Fitting a nanobody to a Nocardia protein

The starting design is a 116-residue nanobody set against a pyridoxamine 5'-phosphate oxidase family protein from Nocardia sp. BMG51109, or possibly one domain of it. All structures and effects here come from computation, not experiment.

Target: MTSRLSVSHLLPPDEALRRLATVRFGRLVYSRRALLAVHPVDHLVDDGVIVVHTDPATLTLTGHRQVVAYEADSIDNDTRVGWHVTVEGVVEEVGEPDRLRWYQEVWHPAAVAGRLLRIHPEIVTGAEYRGPATIMTG

Starting nanobody: EVKLVESGGGLVQPGGSLRLSCAASGSDADFTIMGWYRQTPGKQRDLVADIYLGGDTNYGDSVKGRFTISRDNTKNTVYLQMNSLKPEDTAVYYCYGVGYNAKKYWGQGTQVTVSS

Structure prediction before any mutation:
């Protein structure tokens, strides 16, 4: 295997969050019984905060500081051009009736039933990929 | 100030086609979701279709297979191709956008009338 991935550009946190907003879903990563669990969930970006729509059983909230990871990407399977974003931050439930109604009015997640969580980013990492470099022998 | 301007509505016979356009203008008119709702008199607005910046789409059940949503991100414009139109598609069609801060913006609406 001699293929080389093209040099990625690191995305500033604000641009990484903008990229996250362009896709419909990602993967929520959390701790479960001392192991990592990964679930695909729909998301919406709200002024730098990640709102996710989850199955009620996906994550048990402790009421204390609880950090999760969230990641999404848009990388073409053939060219490997695209981007990947990871967010780590504190998760909490969206319980306010007016906020729940507002998200229901602006956003249509794939699953009908569920609950909303919000992730407050503390670490945002983004990278842009240009695909494998073509090595020419002249 | 952000504006959404619809065009392409009108009168068409059953079985016909129309193409709606909605252009977003103004500073920060960078919508993560754009789409269409429709409203008949005395009823709430119903989702017709929406589309994310990345291309993912969502359709209302009554229009699946007949309507196609698309967007041109360089022009901040969303399109709705409406084929096989039926009298029950008669409504005011509202363009909408959801901004980076999850704020929702509405257009003024354009009338679509399907009648013989």
């Amino acid at each position: 295997m001699t293929s080389r991935l093209s040099v990625s550009h690191l995305l500033p946190p604000d641009e990484a969050l903008r990229r996250l907003a362009t896709v419909r879903f990602g993967r929520l990563v959390y701790s479960r019984r001392a192991l990592l669990a990964v679930h695909p969930v729909d998301h919406l970006v709200d002024d730098g905060v990640i709102v996710v729509h989850t199955d009620p059983a996906t994550l048990t909230l402790t009421g204390h500081r609880q950090v999760v990871a969230y990641e999404a990407d848009s990388i073409d399977n053939d060219t490997r051009v695209g981007w990947h974003v990871t967010v780590e931050g504190v998760v909490e439930e969206v319980g306010e009736p007016d906020r729940l109604r507002w998200y229901q009015e602006v956003w249509h997640p794939a699953a009908v039933a569920g609950r909303l969580l919000r992730i407050h980013p503390e670490i945002v990492t983004g990278a842009e990929y240009r695909g494998p470099a073509t090595i020419m022998t002249g | 100030e952000v504006k959404l301007v619809e065009s392409g509505g009108g009168l068409v016979q059953p079985g016909g086609s129309l193409r709606l356009s909605c252009a977003a203008s103004g500073s920060d008119a960078d919508f993560t979701i754009m789409g269409w709702y429709r409203q008949t008199p005395g009823k709430q607005r119903d989702l017709v279709a929406d589309i994310y910046l990345g291309g993912d789409t969502n359709y209302g059940d009554s229009v699946k297979g007949r309507f196609t949503i698309s967007r041109d991100n360089t022009k901040n414009t969303v399109y709705l191709q409406m084929n096989s139109l039926k009298p029950e598609d008669t409504a005011v069609y509202y363009c909408y956008g959801v901004g980076y801060n999850a704020k929702k913006y509405w257009g003024q609406g354009t009338q679509v009338t399907v009648s013989s």

Numbering runs sequentially along each chain, without an antibody scheme. The binder's CDR1 loop meets the target helix bearing Arg18 and Ala21, CDR2 follows target Thr22 to Arg24, and CDR3 reaches that helix, Asp46, Asp47, Glu105 and Val106. The framework touches target His108. Mutations are always in the binder, and each design is built on, and compared with, the best design so far.

Does mutating Thr32 to Gly and Ala102 to Val make binding tighter or looser?

Prediction: Looser. Thr32 in CDR1 rests against target Ala21, and Ala102 in CDR3 against target Asp46, but the variant has no reliable pose. Glycine removes a side chain and may loosen its loop, though either mutation could be responsible.

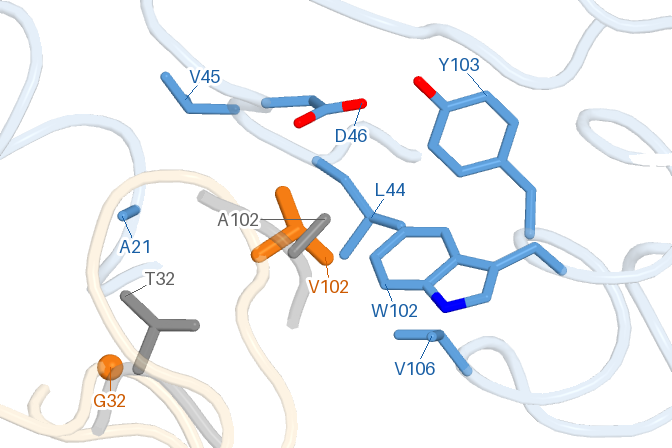
Ala102 to Val and Thr32 to Gly near target Ala21, Asp46 and Trp102, with old side chains gray, new ones orange and target residues blue. Dashes in these pictures mark polar contacts in a single prediction; the text counts only contacts that most of the models share.

Do Ile33 to Leu and Tyr100 to Gly improve or spoil binding?

Prediction: They tend to spoil it, leaving the placement uncertain. Ile33 only grazes target Leu44 and Val106, whereas Tyr100 lies against target Leu17, Arg18 and Ala21. Losing that broad ring seems the likelier cost.

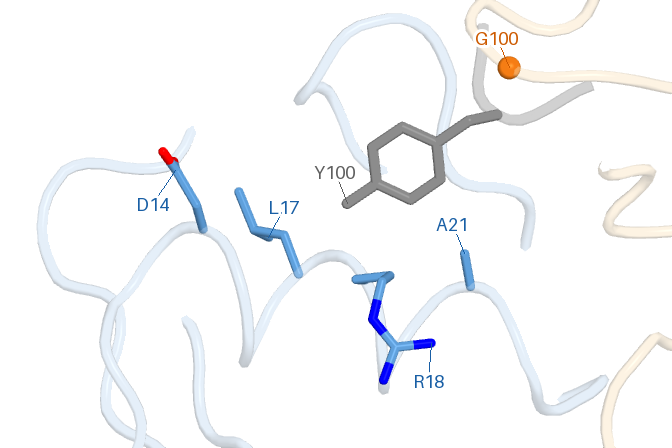
Tyr100 to Gly near target Leu17, Arg18 and Ala21.

Would Leu53 to Val with Asn101 to Lys raise or lower binding?

Prediction: Lower it, most likely. Leu53 touches target Thr22, and Asn101 touches target Asp47. Lysine looks a natural partner for aspartate, yet no dependable pose emerges. Perhaps the shorter valine fits poorly.

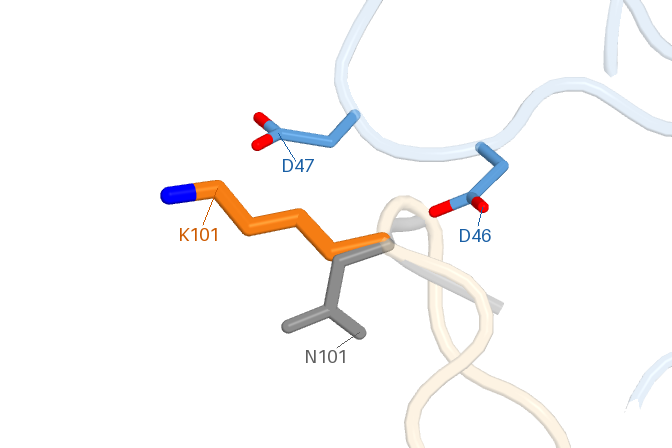
Asn101 to Lys near target Asp46 and Asp47.

Is the hold tighter or looser with Gly54 to Trp and Asn101 to Ile?

Prediction: Looser, with no convincing pose. Gly54 makes a backbone-to-backbone hydrogen bond with target Thr22, which a bulky ring might disturb. Isoleucine also puts a greasy group beside the target's charged Asp47.

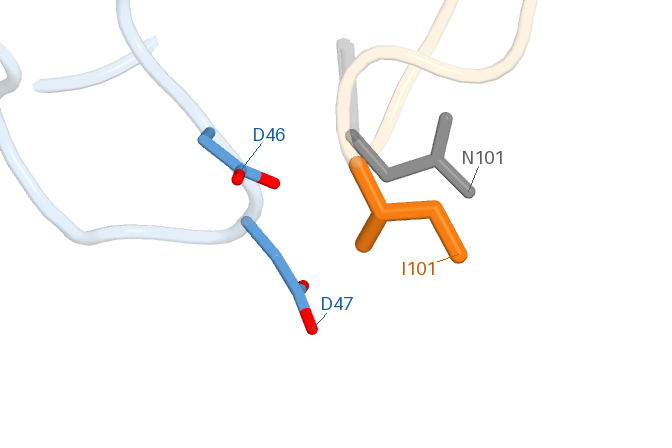
Asn101 to Ile near target Asp46 and Asp47, with the variant laid onto the earlier design's pose.

Do Asn58 to Ser and Val98 to Trp help or hurt binding?

Prediction: They tend to hurt. Asn58 brushes target His108, and Val98 brushes target Val106. The variant cannot be placed with confidence, and these light contacts do not explain why, though tryptophan may lack room.

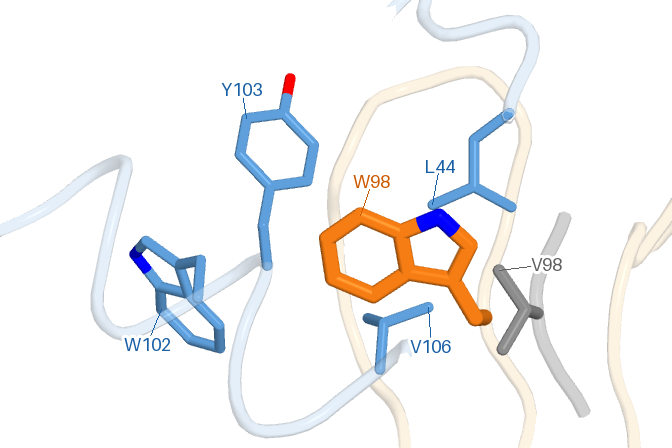
Val98 to Trp near target Leu44, Trp102, Tyr103 and Val106.

Should Gly54 to Ala and Asn101 to Arg raise or lower binding?

Prediction: Neither; it stays about level. Ala54 keeps the backbone bond to target Thr22 and nestles against that residue, while Arg101 adds a salt bridge with target Asp47. Extra contacts need not bring a net gain, and the starting design stays in place.

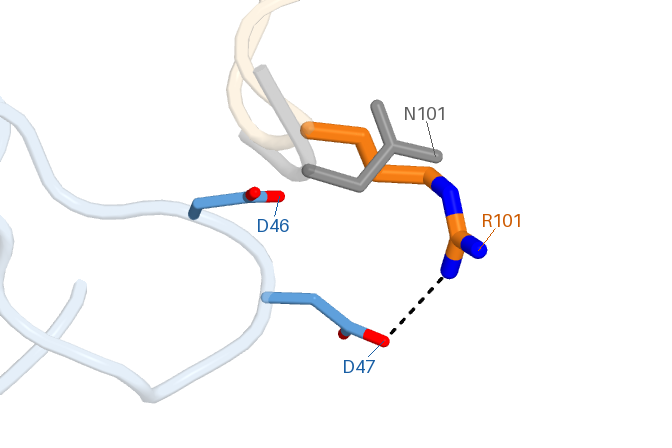
Asn101 to Arg near target Asp46 and Asp47.

Does a design with Ile33 to Leu and Gly54 to Asp bind more tightly or more loosely?

Prediction: More loosely, without a trustworthy pose. A charged side chain may upset the backbone pairing of Gly54 with target Thr22. However, Leu33 appears in an earlier setback too, so it remains a suspect.

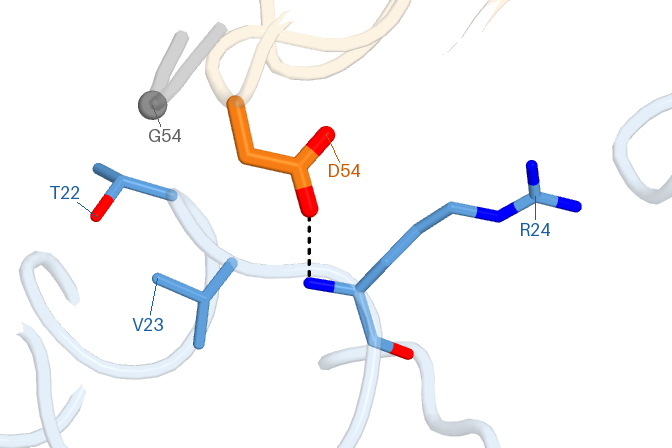
Gly54 to Asp near target Thr22, Val23 and Arg24.

Do Thr32 to Asn and Ala102 to Val improve or spoil binding?

Prediction: They tend to improve it, and both are carried forward. Asn32 keeps the contact with target Ala21. Val102 still touches target Asp46, but its larger hydrophobic side chain also reaches target Leu44 and Tyr103, and its backbone bonds to target Trp102. The binder's Lys104 shifts its hydrogen bond from the backbone of target Glu105 to that of Trp102, while binder Tyr100 leaves target Leu17. The first design also had Val102, so alongside that valine, asparagine suits position 32 better than glycine.

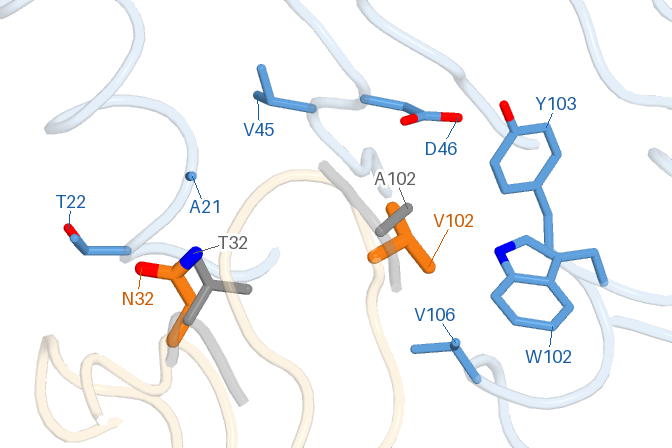
Ala102 to Val and Thr32 to Asn near target Ala21, Asp46, Trp102 and Tyr103.

Would Tyr52 to Trp with Tyr100 to Phe raise or lower binding?

Prediction: Raise it greatly, making this the best design so far. Trp52 in CDR2 keeps the contacts with target Val23 and Arg24 and extends to Leu44. Tyr100 in the preceding design leans only on target Arg18; Phe100 also covers Ala21 and Thr22 and bonds backbone to backbone with Asp47. Shedding the hydroxyl may let the ring settle closer. Binder Asp30 regains a salt bridge with target Arg18, and Asn32 bonds to the backbone of target Ala21, although Asn101 lets go of target Asp47. The two mutations share the credit.

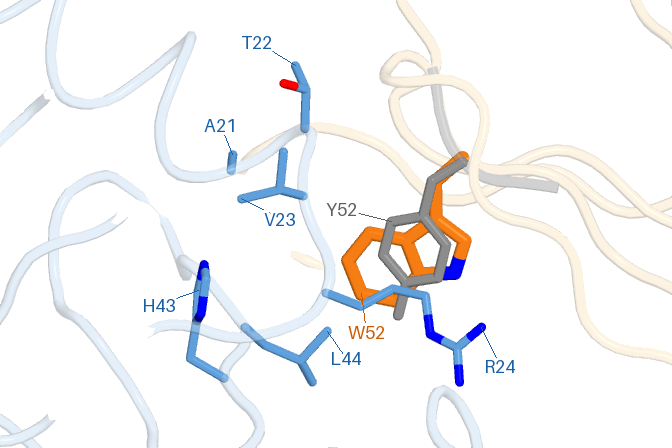
Tyr52 to Trp near target Val23, Arg24 and Leu44.

Is binding tighter or looser after Phe100 to Tyr and Lys104 to Val?

Prediction: Much looser. Tyr100 again touches only target Arg18, and the links from binder Asp30 and Asn32 to that helix vanish, which supports the case against the hydroxyl. But Val104, while still touching target Trp102 and Val106, loses lysine's hydrogen bond to the Trp102 backbone and its salt bridge with target Glu105. Both changes may matter.

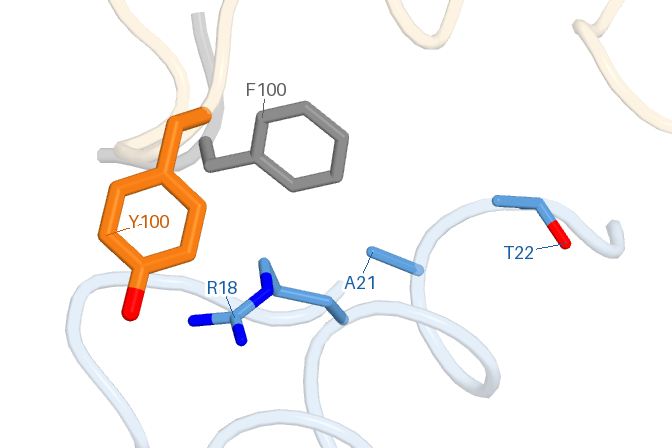
Phe100 to Tyr near target Arg18, Ala21 and Thr22.

Do Asp30 to Glu and Asp50 to Ile strengthen or weaken binding?

Prediction: They weaken it severely, and the nanobody sits differently. Glu30 pairs with target Arg24 instead of Arg18. Asp50 only skims target Val106, and Ile50 finds no steady partner. Keeping a charge does not guarantee keeping its salt bridge.

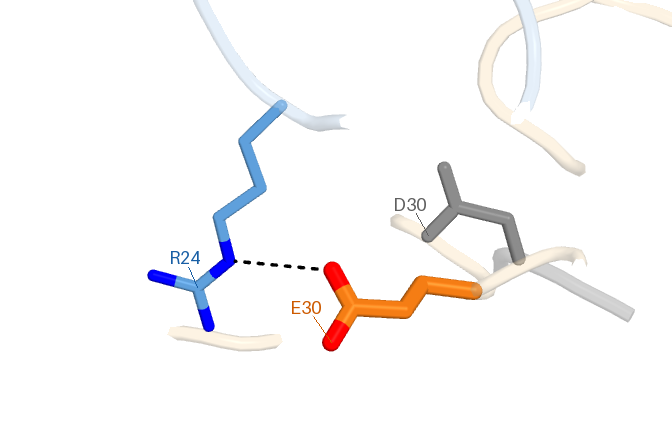
Asp30 to Glu near target Arg24, with the old binder laid onto the new pose.

Would Asn32 to Asp with Gly54 to Ser raise or lower binding?

Prediction: Lower it sharply, with no settled pose. Aspartate lacks the amide hydrogens that Asn32 can offer the backbone of target Ala21, and serine may disturb the pairing with target Thr22.

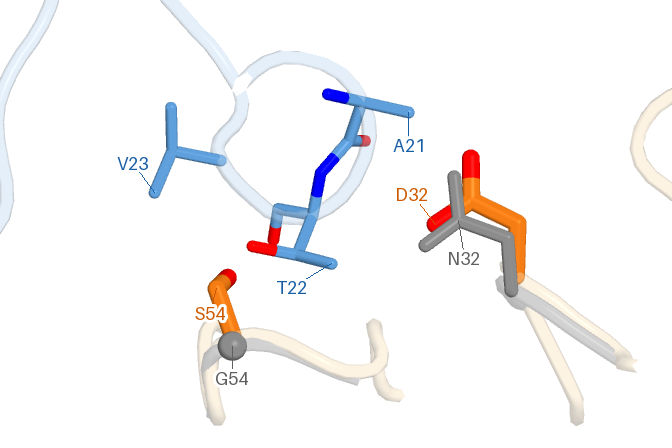
Asn32 to Asp and Gly54 to Ser near target Ala21, Thr22 and Val23, with the variant laid onto the earlier design's pose.

Do Asp30 to Gly and Lys104 to Asp tighten or loosen the hold?

Prediction: They loosen it greatly, and the pose becomes unreliable. Glycine cannot form the salt bridge with target Arg18, while Asp104 would probably repel target Glu105, which lysine attracts.

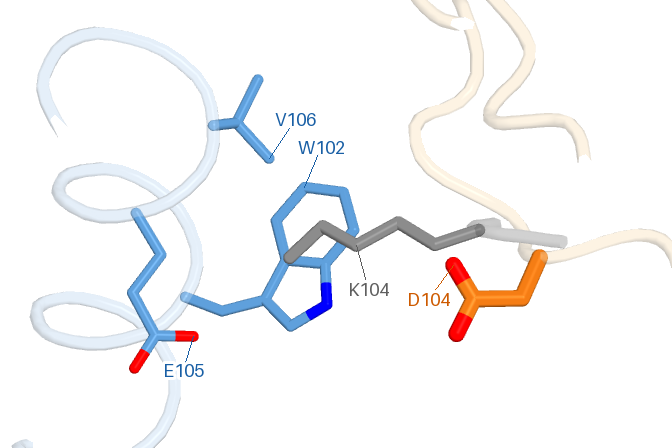
Lys104 to Asp near target Trp102, Glu105 and Val106.

Do Gly54 to Ser and Lys104 to Glu improve or spoil binding?

Prediction: They spoil it badly, giving no credible placement. Glutamate is closer to lysine in length but would still bring a like charge toward target Glu105. Ser54, beside target Thr22, could also contribute.

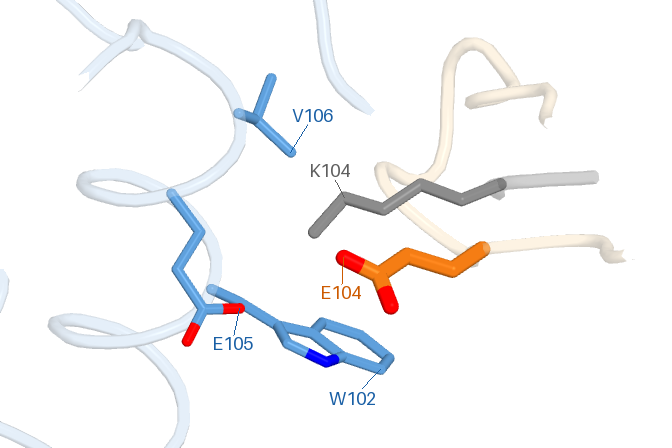
Lys104 to Glu near target Trp102, Glu105 and Val106.

Would Asn32 to Trp with Phe100 to Gln raise or lower binding?

Prediction: Lower it by a wide margin, with the pose in doubt. Tryptophan may crowd target Ala21, and polar, flexible glutamine is probably a poor substitute for the ring covering target Arg18, Ala21 and Thr22.

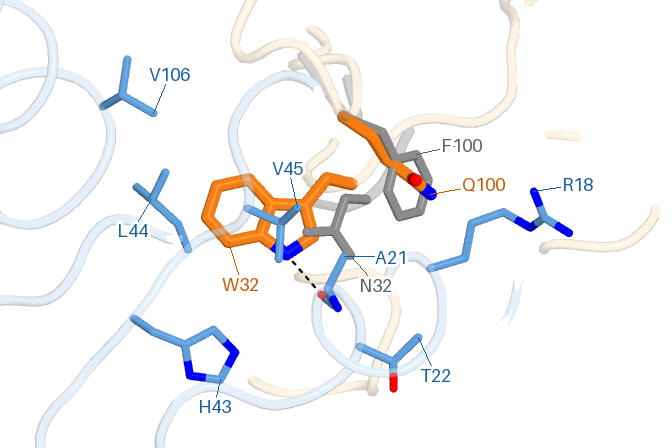
Phe100 to Gln and Asn32 to Trp near target Arg18, Ala21, Thr22 and Leu44.

The best design overall carries Thr32 to Asn, Tyr52 to Trp, Tyr100 to Phe and Ala102 to Val. It is predicted to bind far better than the start, with moderate confidence in its interface.

Final nanobody: EVKLVESGGGLVQPGGSLRLSCAASGSDADFNIMGWYRQTPGKQRDLVADIWLGGDTNYGDSVKGRFTISRDNTKNTVYLQMNSLKPEDTAVYYCYGVGFNVKKYWGQGTQVTVSS

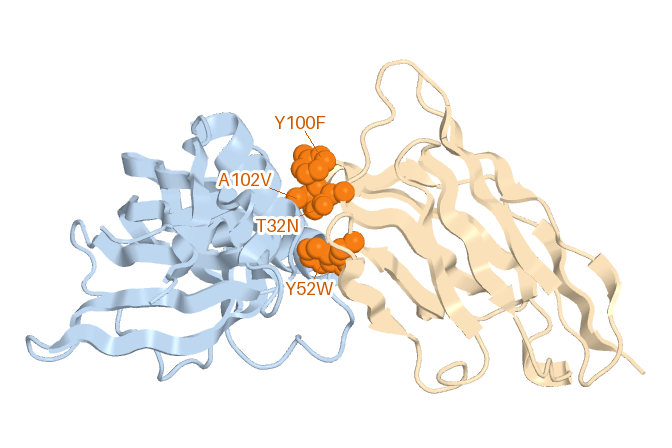
The whole final complex, with the target pale blue, the binder pale orange and side chains that differ from the start as orange spheres.

For this target, the predictions favor hydrophobic cover flanked by well-placed polar groups. In the binder, that means phenylalanine at 100 over the target's Arg18 to Thr22 stretch, tryptophan at 52 against target Val23, Arg24 and Leu44, and valine at 102 beside target Asp46 and Tyr103. Around them, Asp30 pairs with target Arg18, Asn32 bonds to the backbone of target Ala21, and Lys104 pairs with target Glu105. Position 54 does best with glycine or alanine, preserving the backbone bond to target Thr22.

The predictions argue against anything larger at 54, an acid at 104, losing the ring at 100, or glycine, aspartate or tryptophan at 32. Because the mutations come in pairs, most of these preferences remain inferences about any single position.